# Mutating a minibinder against a response regulatory domain

The target is a response regulatory domain-containing protein from Actinomycetes.

Target sequence: MRCLIVDDSAAFRAAATSMLERAGFDVVGIASTEAEALSCAQQLHPDVILLDIDLGAESGFDVAQALHRAGPPEPSVILISTHDEQDFADLIADSPALGFLPKFALSPESILKLVRS

Starting minibinder: LSDETRVKLVYLEQIRREIEELARDLPDDPDIRKLRAIYRYMYEEVVAEDPGAEDAYREFERILRRVKRKRRRRQ

Predicted starting complex, target first:
């Protein structure tokens, strides 16, 4: 499974990359901004994008919309956050993303559950 | 340490910073003391890779939402 990680934290990108690669995922790229995420998605064709809602000056909800508008082939976007789903319930419901995972519960298993559902 | 634990440690550093921001905005609120206490407990459970960390996480997030509502009301 080819993964793109979109997060503005270098520590998170490193920890998530190690976790996913040890589980047999292929982390094909990392990005920290909307522009990078769109460019990486087009160039690398990931199957799954882990997309942080908080990208500093930018919102992951806007990035998810932009990825959806870019059209096919459309990756499965999973929104991630420091905080849990209750903080963002309306925005998640309106998002084209496949689902949401708090970073505290992020694991290869939780990602596969969303992708397979 | 497992890879999942390393991800949780990144979360813990992020919420540590958030507690201190809230403490500046609400210095006398007793929920700040509760957040700090739960943070310390959650940190210990995460490093020990103890499943009890999840209960601490849920309680922390519940109190955090309450503190954020209090901050909004003071604006």
């Amino acid at each position: 499974m080819r993964c793109l990680i979109v997060d503005d934290s270098a520590a998170f990108r490193a920890a998530a990359t190690s976790m996913l690669e040890r589980a047999g995922f292929d982390v094909v790229g990392i990005a920290s901004t909307e522009a990078e995420a769109l460019s990486c998605a087009q160039q690398l064709h990931p199957d799954v994008i882990l997309l942080d809602i908080d990208l500093g000056a930018e919102s992951g909800f806007d990035v998810a919309q932009a990825l959806h508008r870019a059209g096919p082939p459309e990756p499965s976007v999973i929104l991630i956050s420091t905080h849990d789903e209750q903080d963002f319930a309306d925005l998640i419901a309106d998002s084209p993303a496949l689902g949401f995972l708090p970073k505290f519960a992020l694991s290869p298993e939780s990602i596969l559950k969303l992708v397979r559902s | 340490l497992s890879d999942e634990t390393r991800v949780k440690l990144v979360y813990l550093e992020q919420i540590r910073r958030e507690i201190e921001e809230l403490a500046r905005d609400l210095p006398d609120d007793p929920d700040i003391r509760k957040l700090r206490a739960i943070y310390r407990y959650m940190y210990e459970e995460v490093v020990a890779e103890d499943p009890g960390a999840e209960d601490a996480y849920r309680e922390f997030e519940r109190i955090l939402r309450r503190v954020k509502r209090k901050r909004r009301r003071r604006q």

Every structure and every change in binding described here is a prediction, not a measurement.

## Design 1: E4I and E18S

With E4I and E18S, the binder underperforms the starting sequence in silico, so the start remains the incumbent. Both mutations lie in helix 1. Isoleucine removes a negative charge near target E109, keeps the contacts with target M19 and S107, and reaches P108. The short serine, however, loses the hydrogen bond that E18 makes to target H83. Binder Q14 and E61 also lose hydrogen bonds, and although binder K68 gains one to H83, the polar losses may outweigh the added packing.

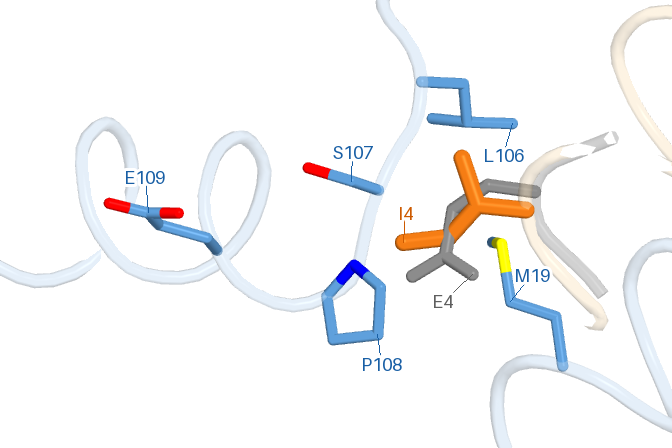
E4I is shown with the old side chain in gray, the new one in orange, and target M19, L106, S107, P108 and E109 in blue. Throughout, dashed lines are the polar contacts of just the one model drawn; the text goes by what most predictions agree on, which may be fewer bonds.

## Design 2: D3A and E61K

D3A and E61K are predicted to impair binding severely. In the incumbent, D3 on helix 1 forms a salt bridge with target R22, hydrogen-bonds to S18 and rests against M19, while E61 on helix 3 hydrogen-bonds to target H83. Alanine cannot form a salt bridge, and lysine reverses the charge at 61. The mutant cannot be placed reliably on the target, so its contacts are unknown.

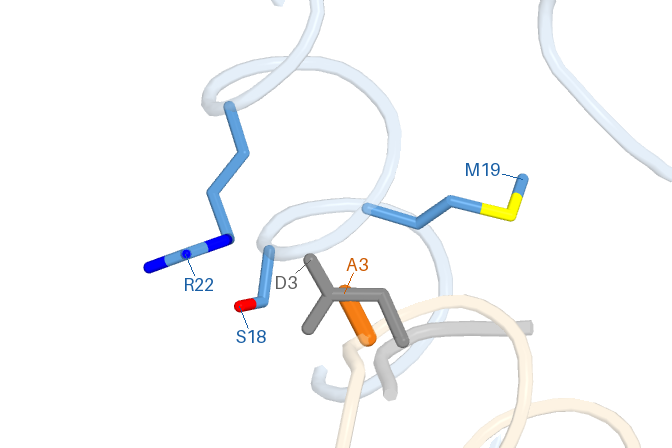
D3A appears beside target S18, M19 and R22.

## Design 3: E4V and E18N

Computed binding goes down with E4V and E18N. Valine preserves the contacts with target M19 and S107, but asparagine only grazes target T82 and H83, giving up the glutamate's hydrogen bond. Binder Q14 and E61 again lose their hydrogen bonds, while binder Y57 gains one to target D84. The resemblance to design 1 suggests that E18 helps support the polar network around target H83.

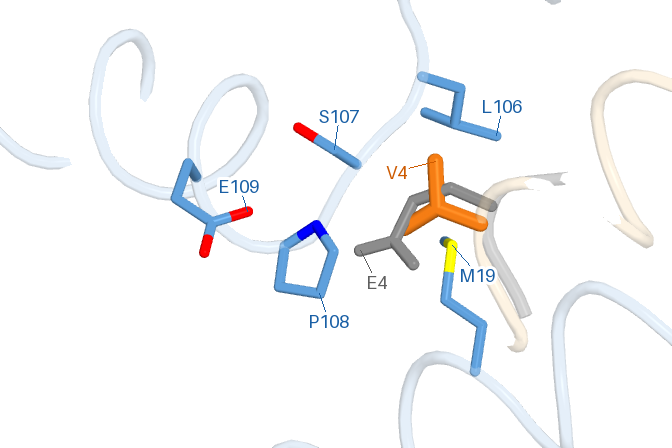
E4V is drawn with target M19 and the stretch from L106 to E109.

## Design 4: A53K and Y57H

The design carrying A53K and Y57H, both in helix 3, is far inferior by the score. Alanine 53 has a marginal contact with target F104, and lysine finds no lasting partner. Histidine still meets F104, though with a smaller, more polar ring than tyrosine. Binder K8 and V46 both lose touch with F104, which suggests that the cluster around this phenylalanine loosens.

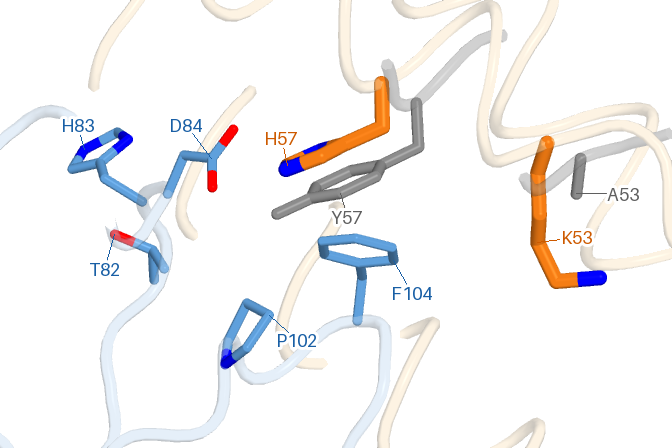
Y57H and A53K are shown with target T82, H83, D84, P102 and F104.

## Design 5: D3K and E4P

D3K together with E4P sends computed binding sharply down. No dependable model of the complex emerges, leaving only chemistry as a guide. Lysine would put a positive charge where D3 pairs with target R22. Proline replaces a glutamate that touches target M19 and S107, and its constrained backbone could alter the start of helix 1.

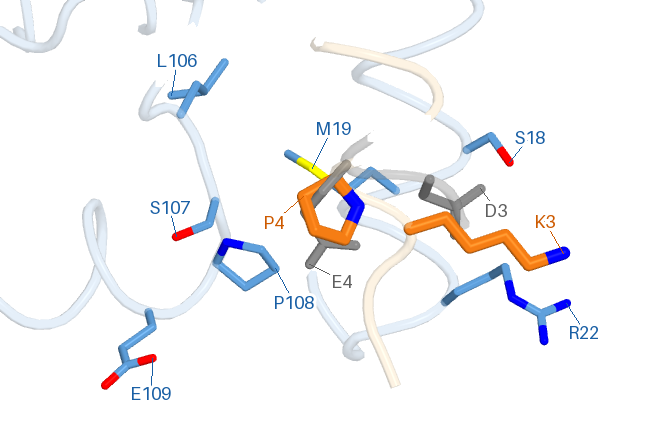
D3K and E4P are seen with target S18, M19, R22 and L106 through E109.

## Design 6: Q14E and E61I

The pairing of Q14E and E61I underperforms the incumbent by a wide margin in silico. Position 14, in helix 1, trades a hydrogen bond with target T82 for a salt bridge with K103. Isoleucine 61 lies against target D84 but cannot keep the hydrogen bond to H83, and binder V7 separates from target F12. New hydrogen bonds from binder Y11 and K68 do not rescue the design. Possibly the salt bridge fails to repay the cost of stripping water from its charges.

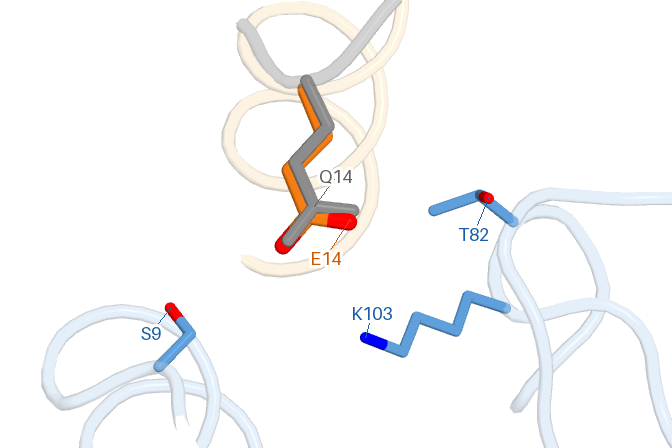
Q14E is pictured among target S9, T82 and K103.

## Design 7: Y11S and R65Y

Y11S and R65Y are predicted to impair binding greatly. In helix 1, the ring of Y11 spans target T82 and F104, whereas serine touches only K103. In helix 3, R65 forms salt bridges with target D84 and D87 and a hydrogen bond with Q86, and tyrosine holds on to none of them. Losing either the aromatic packing or the charge pairing could account for the drop.

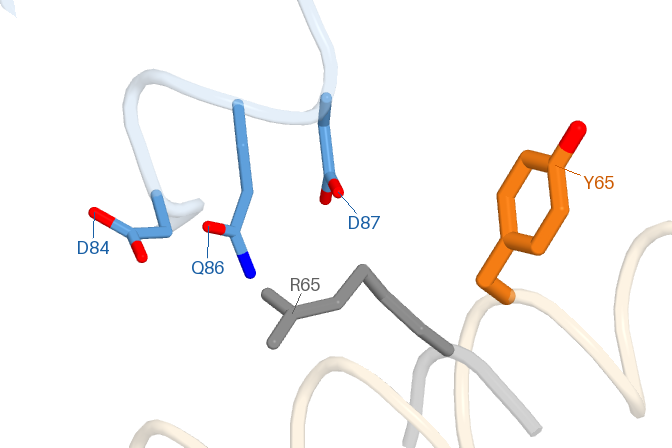
R65Y is displayed with target D84, Q86 and D87.

## Design 8: D3E and V7M

Computed binding falls steeply with D3E and V7M. Glutamate keeps the charge and the hydrogen bond to target S18, but no longer forms the salt bridge with R22. Methionine, a turn further along helix 1, extends valine's contacts with target F12 and A15 to A16, M19 and L106. More contact need not mean a better fit: the longer side chains may be awkward in this space.

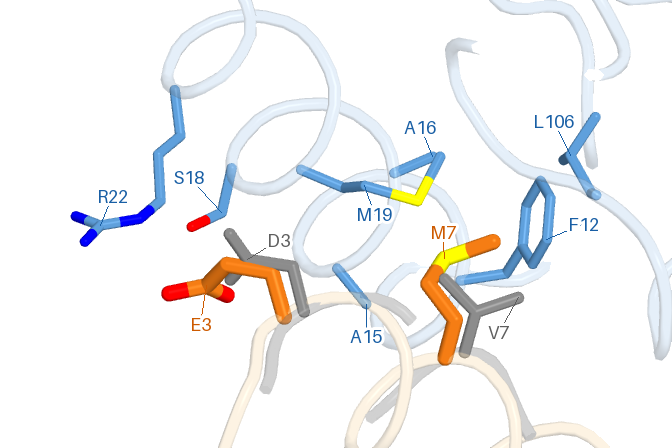
V7M and D3E are shown against target F12, A15, A16, S18, M19, R22 and L106.

## Design 9: K8R and E61Q

With K8R and E61Q, the binder outperforms the starting sequence in silico and becomes the incumbent. Arginine, in helix 1, keeps lysine's contact with target F104 and adds a hydrogen bond to its backbone. Glutamine removes a negative charge near target D84 and D87, settles against D84, and exchanges the hydrogen bond to H83 for one to the backbone of T82.

Elsewhere, binder Y57 gains a hydrogen bond to target D84, binder Q14 switches its bond from target T82 to K103, and binder D3 loses its bond to target S18. Backbone bonding and reduced repulsion are both plausible benefits, but their shares cannot be separated.

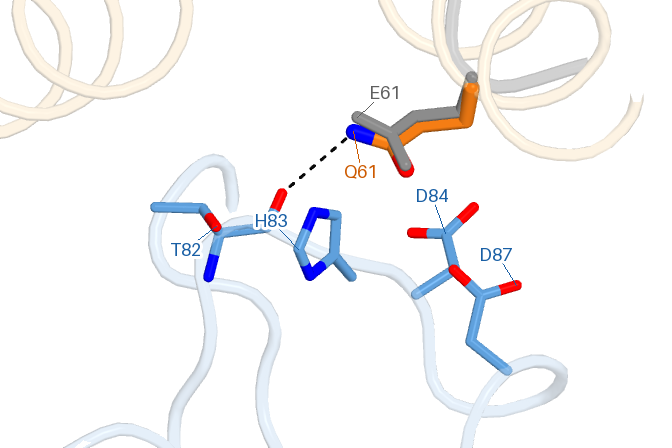
E61Q appears with target T82, H83, D84 and D87.

## Design 10: I15V and Y57F

Adding I15V and Y57F gives a design inferior to the new incumbent by the score. Position 15, in helix 1, only brushes target T82 with either side chain. Phenylalanine 57 stays against target D84 and F104 and reaches P102, but lacks the hydroxyl that bonds to D84. That loss may explain the decline, which occurs despite a new salt bridge from binder R58 to target D84.

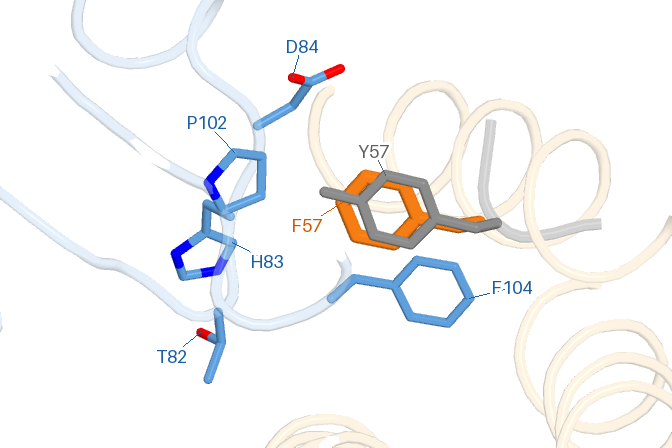
Y57F is drawn alongside target T82, H83, D84, P102 and F104.

## Design 11: V10W and E18N

V10W and E18N lower computed binding by a large amount. Valine 10, in helix 1, sits against target A11 and F12. Tryptophan spreads further, to T82 and K103, and hydrogen-bonds to S9. Meanwhile, binder Q14 loses its bond to target K103, and asparagine 18 lets go of target H83. The bulky ring may crowd its neighbours, although the loss of E18 could also be responsible.

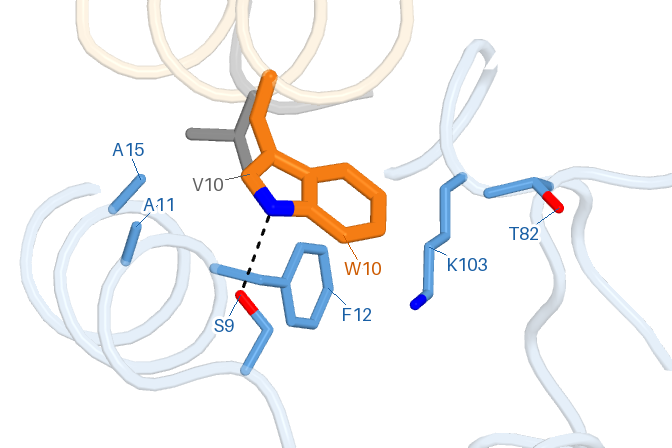
V10W is shown amid target S9, A11, F12, A15, T82 and K103.

## Design 12: R6L and R8K

The combination of R6L and R8K underperforms heavily in silico. Position 6, in helix 1, hardly reaches target A15 as either arginine or leucine. Returning to lysine at 8 retains contact with target F104 but forfeits the backbone hydrogen bond. Binder M42 also leaves F104, and binder R65 loses its salt bridge to target D84. This is consistent with a useful role for R8, though R6L may carry its own cost.

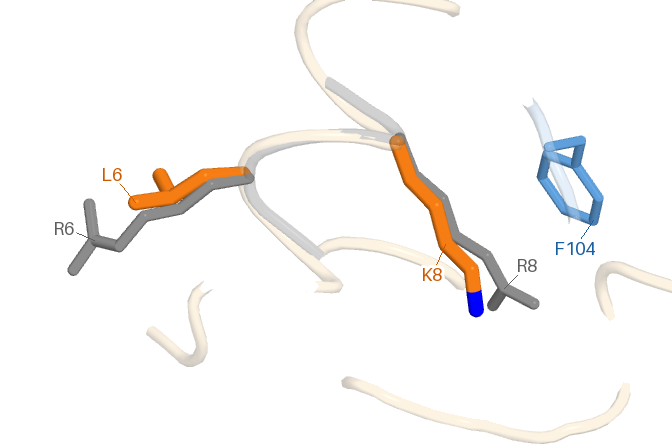
R8K and R6L are pictured with target F104.

## Design 13: R8K and Q61M

R8K and Q61M are predicted to impair binding strongly. Lysine again touches target F104 without bonding to its backbone. Methionine lies along target H83 and D84, but has no amide to hydrogen-bond with the backbone of T82. Since packing persists at both sites, the lost backbone bonds are the likeliest explanation.

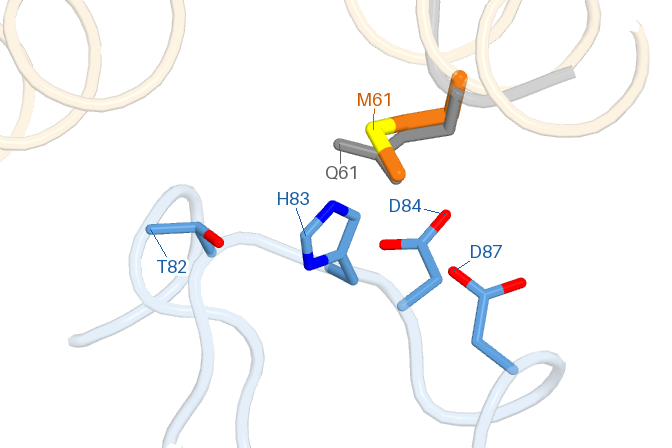
Q61M is seen next to target T82, H83, D84 and D87.

## Design 14: D3I and Q61K

By the score, the design with D3I and Q61K is far inferior to the incumbent. Its position on the target is too uncertain for contacts to be read. Isoleucine cannot reproduce the salt bridge from D3 to target R22, and lysine may be a poor substitute for glutamine at the backbone of target T82, even with acidic residues nearby.

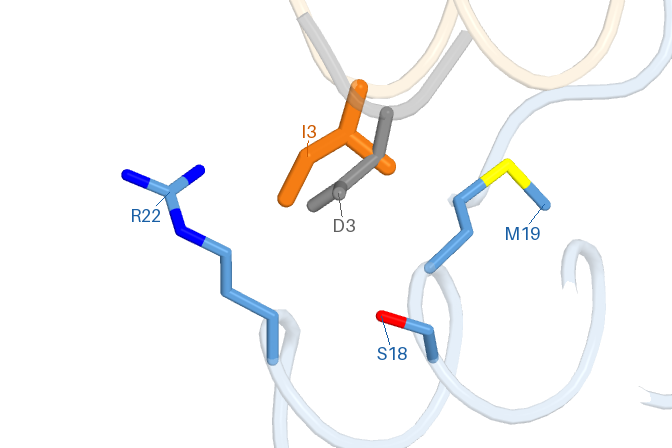
D3I is displayed beside target S18, M19 and R22.

## Design 15: E4V and V10A

Computed binding goes up with E4V and V10A, and this design takes over as the incumbent. Valine 4 sits more loosely against target M19 and S107 than glutamate does, while alanine 10 keeps the contacts with target A11 and F12. Binder V7, Q14 and I15 now engage target L106, S9 and T82, respectively, although binder M42 loses target F104.

Smaller side chains may let helix 1 seat more snugly. E4V also appears in design 3, where the score declines with a different partner mutation and background, so neither result reveals its individual effect.

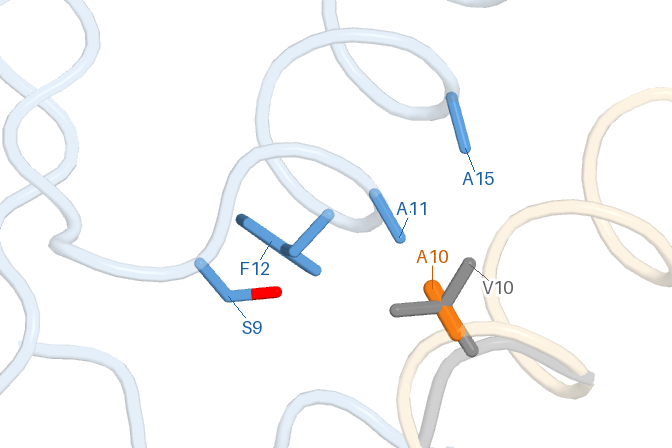
V10A is drawn with target S9, A11, F12 and A15.

## Design 16: R6E and E18R

With R6E and E18R, the binder greatly underperforms the new incumbent in silico. Position 6 remains at the fringe of the interface, near target A15. Arginine 18 only skims target H83, losing the glutamate's hydrogen bond, and binder Q14 moves off target S9. Binder K68 gains a salt bridge to target D87, apparently too little to compensate. The result again hints that H83 favors glutamate opposite it.

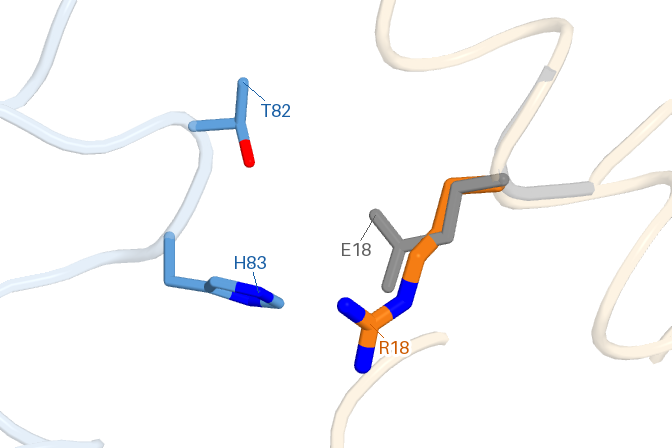
E18R appears near target T82 and H83.

## Design 17: D3Y and Q61R

D3Y and Q61R are predicted to impair binding substantially. Tyrosine covers target S18, M19 and R22 but sacrifices the salt bridge. Arginine 61 gains a salt bridge with target D84 while giving up the bond to the T82 backbone. Binder V7, A10 and Q14 each lose some packing, so helix 1 seems to sit less well despite the new charge pair on helix 3.

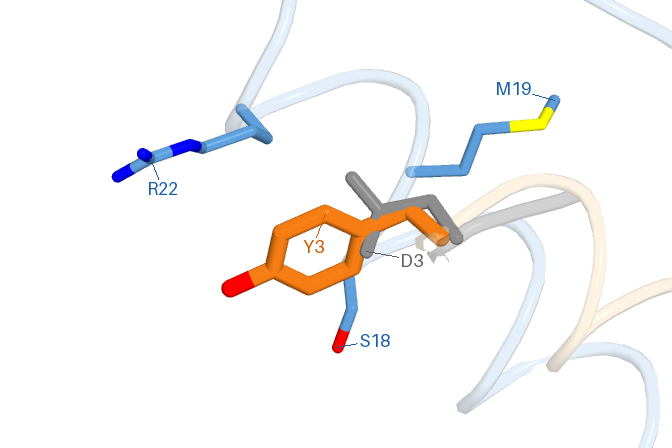
D3Y is shown with target S18, M19 and R22.

## Design 18: Q14H and L64H

Q14H and L64H bring a large drop in computed binding. Histidine 14 still touches target T82 but loses glutamine's contact with S9 and its hydrogen bond to K103. Position 64, in helix 3, has only glancing contact with target H83 before and after. Binder I15 also parts from T82, and binder E18 loses its bond to H83. A rigid ring at 14 may fit this site less well than a flexible amide.

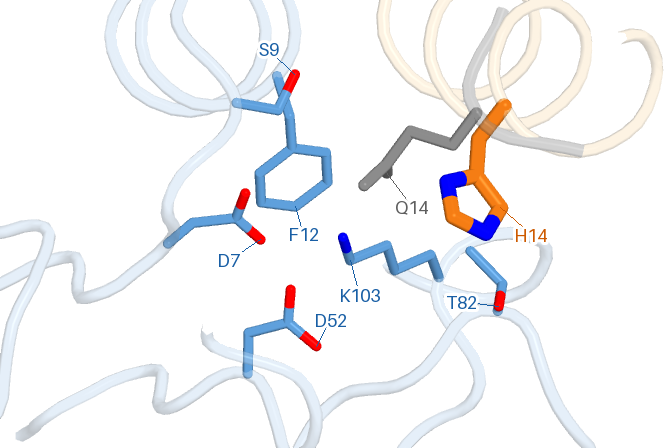
Q14H is pictured with target D7, S9, F12, D52, T82 and K103.

## The final design and what the target favors

Design 15 is the best overall. It carries E4V, K8R, V10A and E61Q, is far superior to the start by the score, and has a confidently predicted interface.

Final sequence: LSDVTRVRLAYLEQIRREIEELARDLPDDPDIRKLRAIYRYMYEEVVAEDPGAEDAYREFQRILRRVKRKRRRRQ

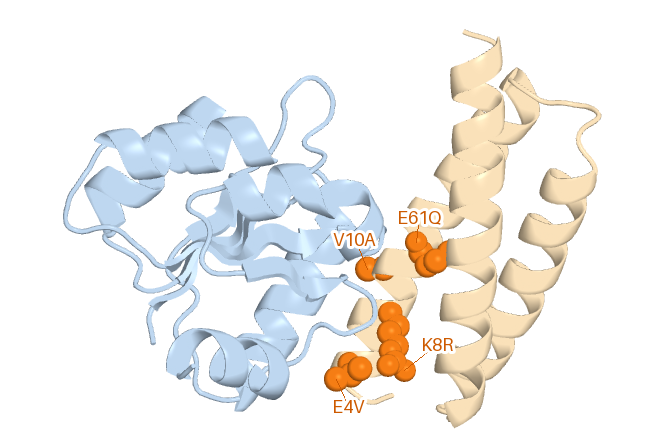
The whole final complex is shown with the target in pale blue, the binder in pale orange, and the side chains that differ from the start as orange spheres.

Because the mutations come in pairs, preferences at single positions are inferences. Against the target's helical surface at A11, F12, A15 and M19, the predictions favor compact nonpolar side chains, represented by binder V7 and A10, with V4 at the edge. They also favor aspartate at binder position 3, opposite target R22. Every design that replaces it, even with glutamate, is predicted to bind much less well.

Around target F104, the favored binder supplies packing from Y11, V46 and Y57, plus an arginine at 8 that bonds to the backbone. Glutamine at binder position 14 provides a neutral hydrogen-bonding partner for target K103.

Along target T82 to D87, the predictions favor specific polar partners. Binder Q61 bonds to the backbone of target T82, with binder I15 resting on the same residue. Binder E18 and K68 bond to target H83, binder Y57 bonds to target D84, and binder R65 pairs with target D84 and D87.

The predictions argue against enlarging binder positions 7 and 10, replacing the tyrosines at 11 and 57, giving up the charges at 3, 18 and 65, or putting a charged or hydrophobic residue at 61. Across these designs, they favor a close fit that preserves hydrogen bonds over added bulk or an extra salt bridge.